Editing a nanobody against a putative acetyltransferase

The target is a putative acetyltransferase from Brochothrix.

Target sequence: MHFIQVTTKEQLQEAFKIRFTVFVDEQGVDAAHELDDFDSLGSTAIHLIFVDNEKTIGAARLRFIDDCAKMERICVLAEYRKGGVGRLIMTGLENIARDKQMTFAKLHGQTQAEGFYNKLGYEKSSDIFFEEGIPHIEMKKTL

Starting nanobody, numbered sequentially rather than by an antibody scheme: QVQLQESGGGLVQPGGSLRLSCAASGTIVGEHIMGWYRQAPGKERELVASISIDDVPLYAESVEGRFTISRDNVKNTLYLQMNSLKPEDTAMYYCRDNRHESWGQGTQVTVSS

Predicted structure:
């Protein structure tokens, strides 16, 4: 299992397919809201796919705002969510952020995932808010 | 002000083809994520196809291999080529400019014998 930083149109399409499977088809996010202006090869965002045995099983997106890495669109196909894949993804994202000399990482986590992010050293930094009708909290970690 | 005008819908037999067009003004179709969506009676609006500013397409599984999204930046027009049409493709089809969150009025596609 390993990360690939997206640099090609084919890899970007793989990331989009994973995100639509998880966020739109499974979670019911409005398809018209899933993609935004950061979803291009020319944007300042870094897109990533997580690959197991040549199969794309996960995706994520990083944005950099001052010295903070904003981790977005973190998703894994349902059949691959066991066996610590989430931890591997978060460790990989944090390493990329550290290589970019970021001081902090933050994310908008769904409230049911708070415990997972707590175990990785993230701490709640907001009240509950709603994105796409799903309750979220901001969580932050010093890198 | 963004205006999107769909055309090219109609009544067609199963296995037939249609090409939908979305003429845009107040926006540049080559500079934003654009998409085609559809809504059948009694169902929620669903994605049919989108195209990124890098020309990366994304298709619903039910239409992949049969439909092709494209755009002509000179004419400022988004297209949807629909081949091998099936009765389940019957719906109102809408064009969307993702950046401006704008929708067209829709064009009806009806696939019936």
């Amino acid at each position: 299992m390993h990360f690939i930083q997206v640099t090609t149109k084919e890899q970007l399409q793989e990331a989009f397919k994973i995100r639509f499977t998880v966020f739109v088809d499974e979670q019911g996010v409005d398809a018209a809201h899933e993609l935004d202006d950061f979803d291009s090869l020319g944007s300042t965002a870094i897109h990533l796919i997580f690959v197991d045995n040549e199969k794309t099983i996960g995706a994520a997106r990083l944005r950099f705002i001052d010295d903070c890495a904003k981790m977005e669109r973190i998703c894994v196909l349902a059949e691959y969510r066991k066996g610590g894949v989430g931890r591997l993804i978060m460790t990989g994202l944090e390493n990329i952020a550290r290589d970019k000399q970021m001081t902090f990482a933050k994310l908008h986590g769904q409230t049911q995932a708070e415990g997972f992010y707590n175990k990785l050293g993230y701490e709640k930094s907001s009240d509950i808010f709603f994105e796409e009708g799903i309750p979220h909290i901001e969580m932050k970690k010093t890198l | 002000q963004v205006q999107l005008q769909e055309s090219g819908g109609g009544l067609v037999q199963p296995g037939g083809s249609l090409r939908l067009s979305c003429a845009a003004s107040g926006t540049i179709v080559g500079e934003h994520i654009m998409g085609w969506y559809r809504q059948a009676p009694g169902k929620e609006r669903e994605l049919v196809a989108s195209i990124s500013i890098d020309d990366v397409p994304l298709y619903a599984e039910s239409v992949e291999g049969r439909f092709t999204i494209s755009r002509d930046n000179v004419k400022n027009t988004l297209y949807l080529q629909m081949n091998s049409l099936k009765p389940e493709d019957t719906a109102m089809y809408y064009c969307r400019d993702n950046r401006h969150e704008s929708w067209g009025q829709g064009t009806q596609v009806t696939v019936s014998s």

All structures and effects described here come from a structure prediction model, and real binding may differ.

The first mutant carries V56T. In the starting design, the initial incumbent, V56 of CDR2 lies against K9, Q13 and F16 on a target helix. The edit is predicted to impair binding severely. Threonine reaches L12, Q13 and F16 but loses K9, while binder D54 loses a contact with target L41 and binder R96 its hydrogen bond to target A32. Since threonine resembles valine in shape, the likely problem is a hydroxyl in place of a methyl on a largely nonpolar patch.

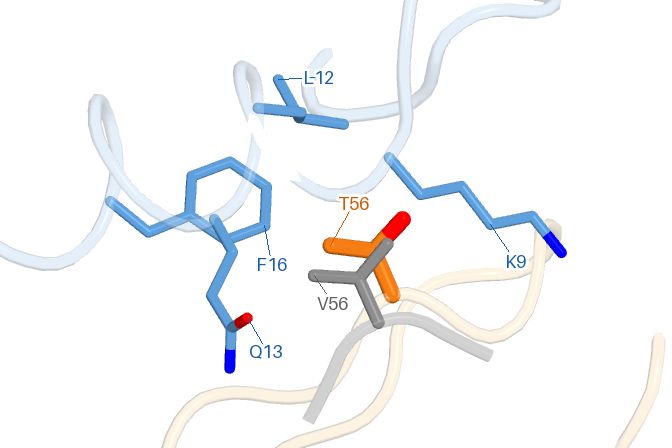
V56T beside target K9, L12, Q13 and F16, with the old side chain in gray, the new one in orange and target residues in blue. Throughout, dashed lines are the polar contacts of just the one model drawn; only those that persist from model to model count as bonds in the text.

V56Q replaces the same valine, still resting on target K9, Q13 and F16, with a longer, amide-bearing residue. This mutant underperforms by a wide margin in silico. It cannot be placed reliably on the target, so its contacts are unknown, but a dislike of polar groups here would explain both results.

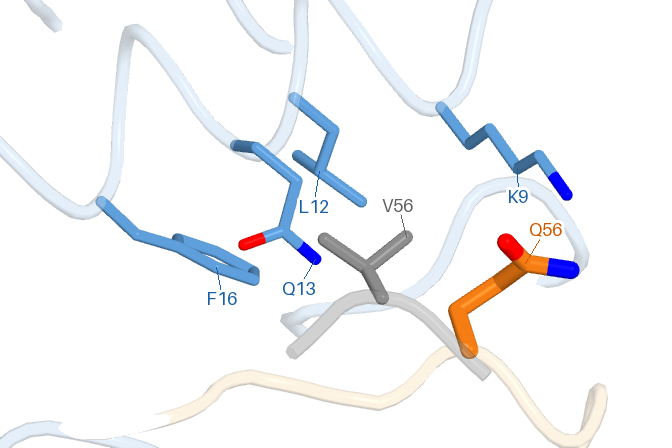
V56Q with target K9, L12, Q13 and F16.

D54E lengthens an acidic CDR2 side chain by one methylene. D54 touches target S40 and L41, hydrogen-bonds to the backbone of L41, and uses its own backbone to bond with target K9. The edit is expected to reduce affinity sharply. Glutamate keeps all these interactions, and even adds contact with K9 and a bond to the backbone of target G42. The contacts do not explain the loss, though the longer side chain may fit the loop only with strain.

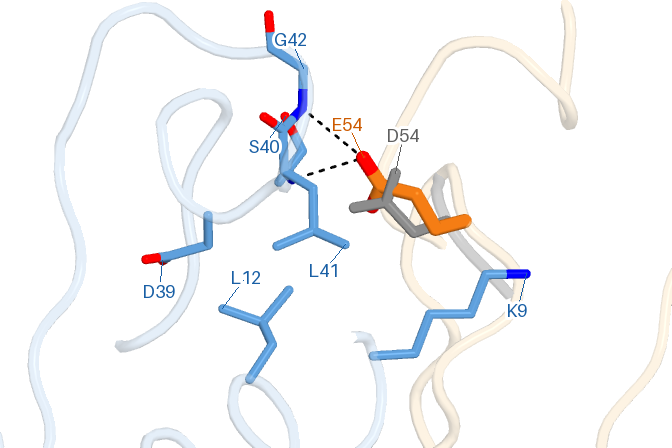
D54E with target K9, S40, L41 and G42.

The next mutant combines S52T and V56I in CDR2. S52 only grazes target F16 and D39, while V56 meets K9, Q13 and F16. Together the edits are predicted to improve binding, and this mutant becomes the incumbent. T52 now rests against F16, and I56 adds target L12 to the partners of valine, although binder Y37, D54 and W103 each lose a contact. Fuller nonpolar coverage of the helix is a plausible cause, but neither edit can be credited separately.

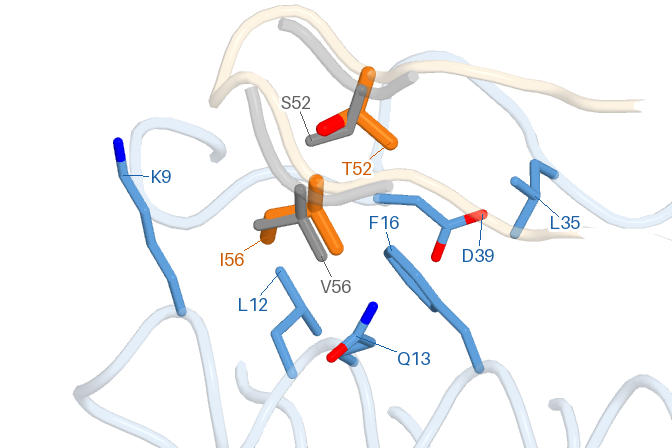
S52T and V56I with target K9, L12, Q13, F16 and D39.

D54M substitutes a flexible, nonpolar side chain for the aspartate, which in the incumbent touches target S40 and bonds to K9 and the L41 backbone. It is predicted to be strongly deleterious, and no trustworthy binding arrangement emerges. Methionine is a poor hydrogen-bond acceptor and probably cannot stand in for the carboxylate at the target loop.

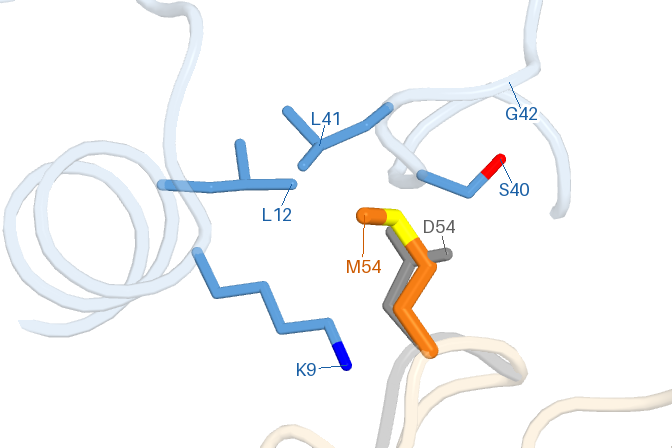
D54M, laid onto the earlier design's pose, with target K9, S40, L41 and G42.

P57T changes a CDR2 proline whose backbone hydrogen-bonds to target Q13. The mutant outperforms the incumbent in silico and replaces it. T57 makes the same bond, while binder D54 regains contact with target L41 and binder L58 loses target K17. Threonine gains no partner of its own, so the benefit may be indirect, with removal of the proline ring letting the segment settle differently.

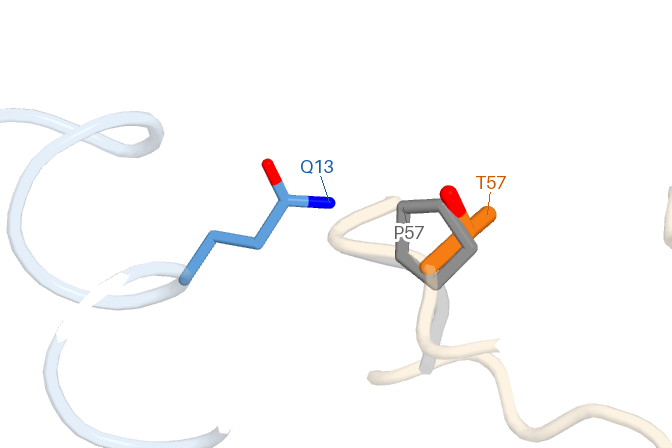
P57T with target Q13.

In CDR3, R99 lies against target D37 and forms a salt bridge with it. The edit R99K is predicted to be neutral, and the incumbent stays. Lysine makes less extensive contact but preserves the salt bridge, suggesting that either positive side chain can serve this acidic residue.

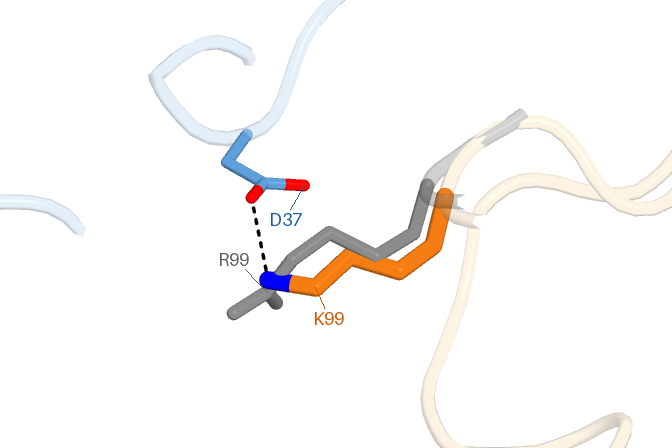
R99K with target D37.

D54V puts a short, branched hydrocarbon where aspartate touches target S40 and L41 and bonds to K9 and the L41 backbone. A large drop in affinity is expected. As with methionine, the model finds no convincing way to dock the mutant. Valine is close to aspartate in size, so compactness without a hydrogen-bond acceptor appears insufficient.

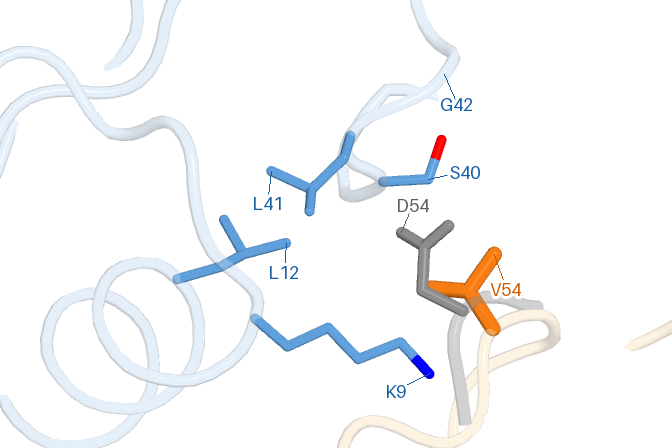
D54V with target K9, S40, L41 and G42.

L58I moves the branch point of a CDR2 side chain that now leans on target F20. Predicted binding is essentially unchanged, and leucine is retained. I58 touches target F16 and L35 as well as F20, yet the extra partners bring no clear gain. This hydrophobic patch seems to accept either isomer.

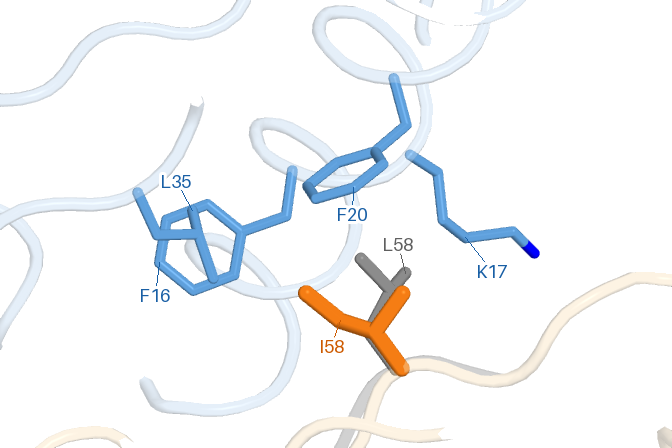
L58I with target F16, K17, F20 and L35.

S50V alters a CDR2 serine that makes only glancing contact with target L35. The edit is expected to enhance affinity, and the mutant becomes the incumbent. V50 sits firmly against L35, with no other change in contacts. Replacing a small polar group with hydrocarbon probably gives the target leucine a better surface to bury itself against.

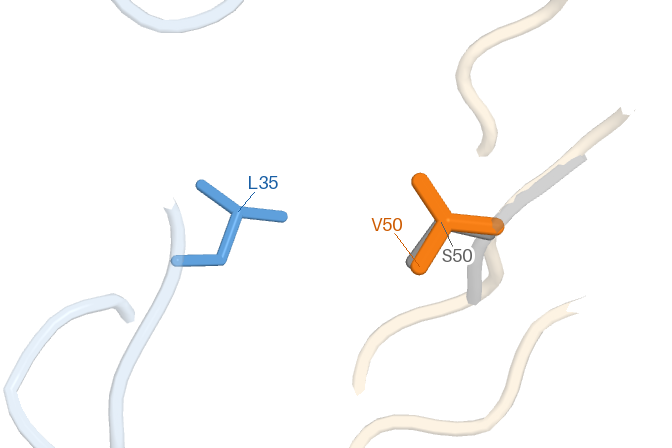
S50V with target L35.

R99K is now tested alongside V50, in an incumbent whose arginine still touches target D37 and pairs with its charge. Once more the predicted effect is neutral, and R99 remains. Lysine again keeps the salt bridge, which supports the view that charge matters more here than the shape of the group carrying it.

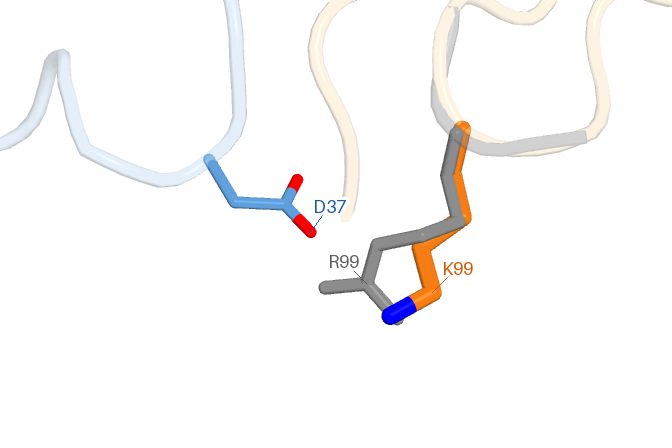
R99K, in the design containing V50, with target D37.

The next mutant pairs I53L in CDR2 with R96W in CDR3. I53 contacts target S40, while R96 touches target A32 and hydrogen-bonds to its backbone. The combination is predicted to impair binding greatly. L53 still meets S40, and W96 still meets A32 but without the hydrogen bond. Binder Y37 bonds to that backbone instead, binder L47 and D54 gain contacts, and binder R99 loses some contact with target D37. Exchanging a flexible hydrogen-bond donor for a bulky ring may be the cause, although a cost from I53L cannot be excluded.

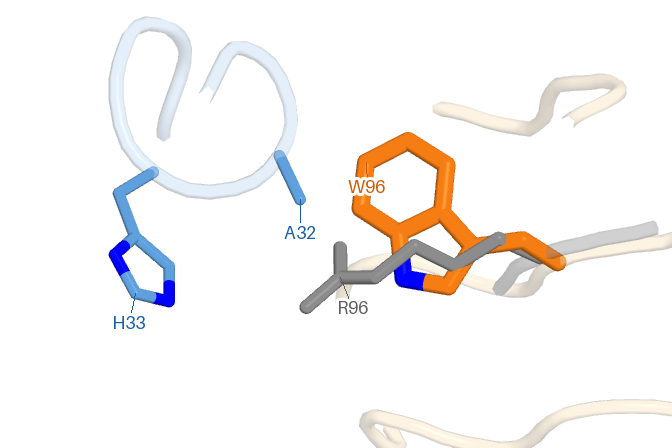
R96W with target A32 and H33.

I53V trims one carbon from the isoleucine that lies on target S40. The mutant performs about as well as the incumbent in silico and is not carried forward. Valine scarcely reaches S40, so close contact with this serine appears to contribute little.

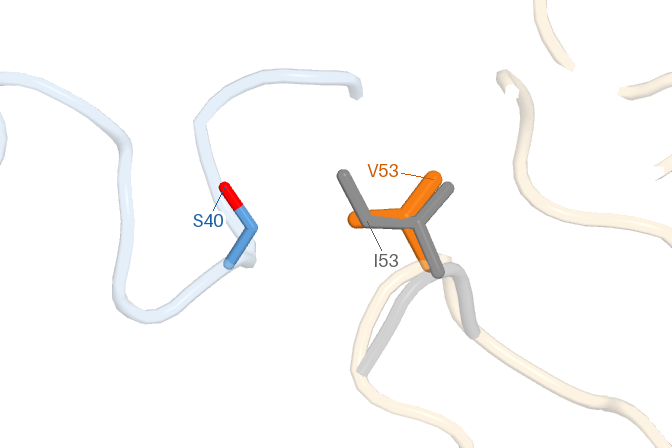
I53V with target S40.

D54L is combined with I56V, which restores the starting valine. D54 links target K9 with S40 and L41, and I56 covers target K9, L12, Q13 and F16. This pair is expected to reduce affinity substantially. V56 keeps all four partners, and binder T52 makes closer contact with F16. L54 retains the backbone bond to K9 and touches L41, but loses S40 and the bond to the L41 backbone. Given the other substitutions for D54, that edit is the likelier cause, though the reversion may contribute.

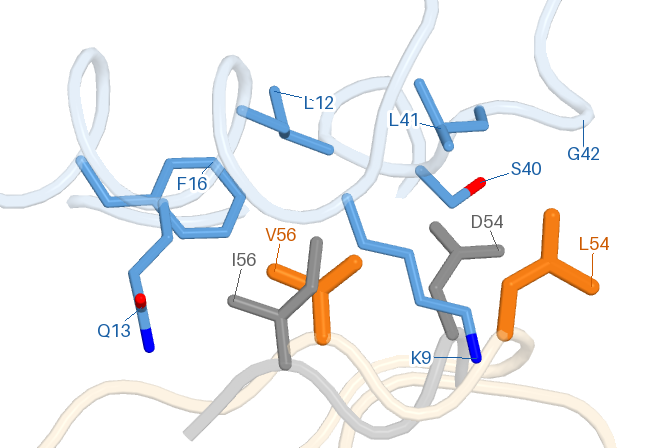
D54L and I56V with target K9, L12, Q13, F16, S40 and L41.

Another mutant joins L58I with N98G. In this incumbent, L58 contacts target F16 and F20, and N98 of CDR3 hydrogen-bonds to the backbone of target L35. The edits are predicted to be highly deleterious. I58 keeps both aromatic partners, but G98 loses the hydrogen bond and merely brushes target A32. Binder V50 also comes away from L35, while binder L47 gains target A31. Because L58I alone was neutral in an earlier background, suspicion falls on N98G, which removes a bonding side chain and may loosen CDR3.

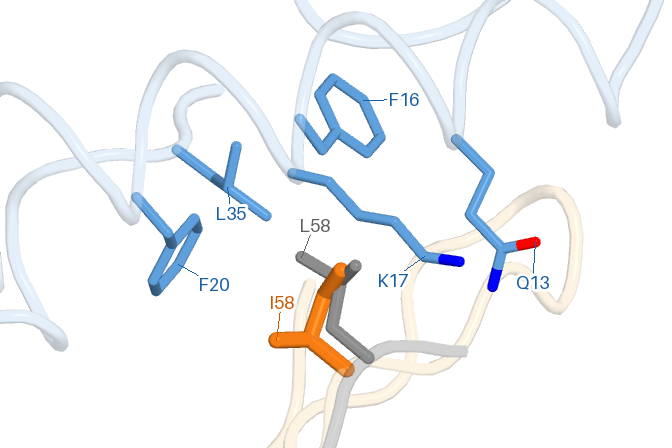
L58I with target F16, K17, F20 and L35.

T57Y introduces an aromatic ring where threonine engages target Q13 through its backbone. The mutant underperforms the incumbent in silico. Tyrosine keeps that bond and adds no partner, so the contacts leave the decline unexplained. The ring may simply suit the local shape of CDR2 less well than a small side chain does.

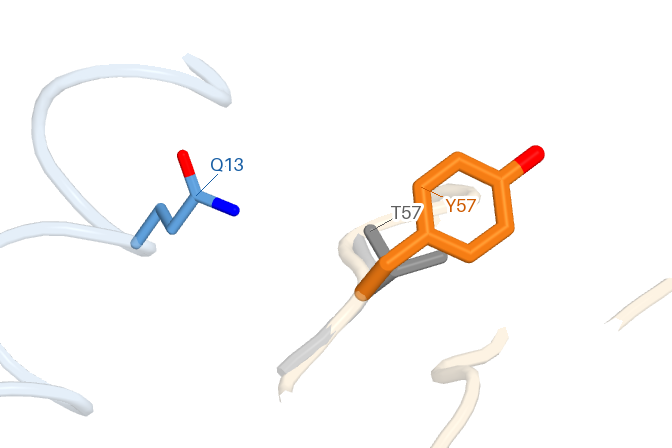
T57Y with target Q13.

I56P is tested together with R99K. I56 spans target K9, L12, Q13 and F16, and R99 forms its salt bridge with target D37. Binding is predicted to be much impaired, so the incumbent stands. P56 reaches only K9 and F16, K99 hardly engages D37, and binder V50 loses target L35. Since R99K alone was neutral twice, proline is the more probable cause. It covers less of the helix, and its constrained backbone may shift the whole binder.

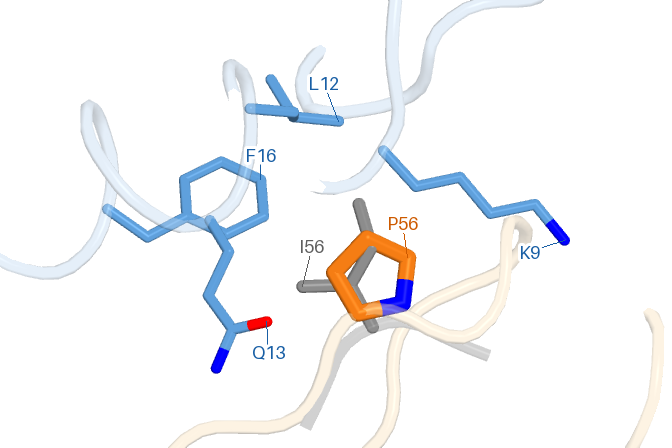
I56P with target K9, L12, Q13 and F16.

The best design overall carries S50V, S52T, V56I and P57T, all in CDR2. It outperforms the starting nanobody by a wide margin in silico, and its interface is modelled with confidence.

Final sequence: QVQLQESGGGLVQPGGSLRLSCAASGTIVGEHIMGWYRQAPGKERELVAVITIDDITLYAESVEGRFTISRDNVKNTLYLQMNSLKPEDTAMYYCRDNRHESWGQGTQVTVSS

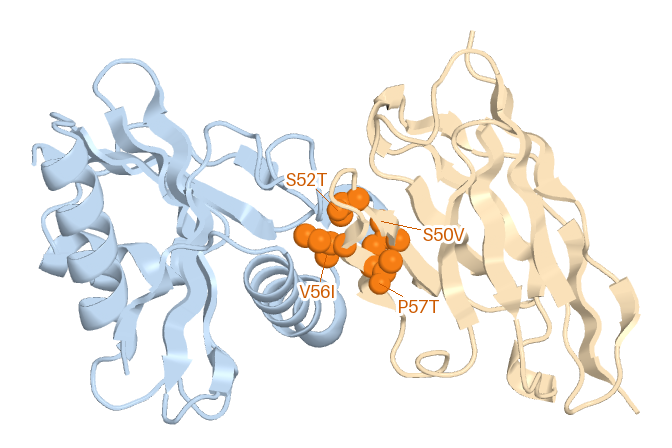
The whole final complex, with the target in pale blue, the binder in pale orange and side chains that differ from the start as orange spheres.

Against this target, the predictions favor aliphatic side chains over the nonpolar patches: isoleucine at binder position 56 across target K9, L12, Q13 and F16, leucine or isoleucine at 58 against F16 and F20, and valine at 50 against L35. Threonine is preferred to proline or tyrosine at 57, where the backbone makes the bond to target Q13. T52 was adopted together with I56 and makes no firm contact in the final model, so its own value is uncertain. Position 53 accepts isoleucine or valine. Binder I33, Y37, L47 and W103 add contacts with target F20, A31, A32, L35 and D36, but were never varied.

The predictions also favor keeping the polar anchors. Aspartate at binder position 54 bonds to the target L41 backbone, and every replacement fared much worse, even glutamate. R96 and N98 bond to the target backbone at A32 and L35 and are best retained, although the evidence comes only from double mutants. Position 99 can meet target D37 with either arginine or lysine. The edits to avoid, on these predictions, are polar residues or proline at 56, longer or nonpolar residues at 54, tyrosine at 57, and probably tryptophan at 96 and glycine at 98.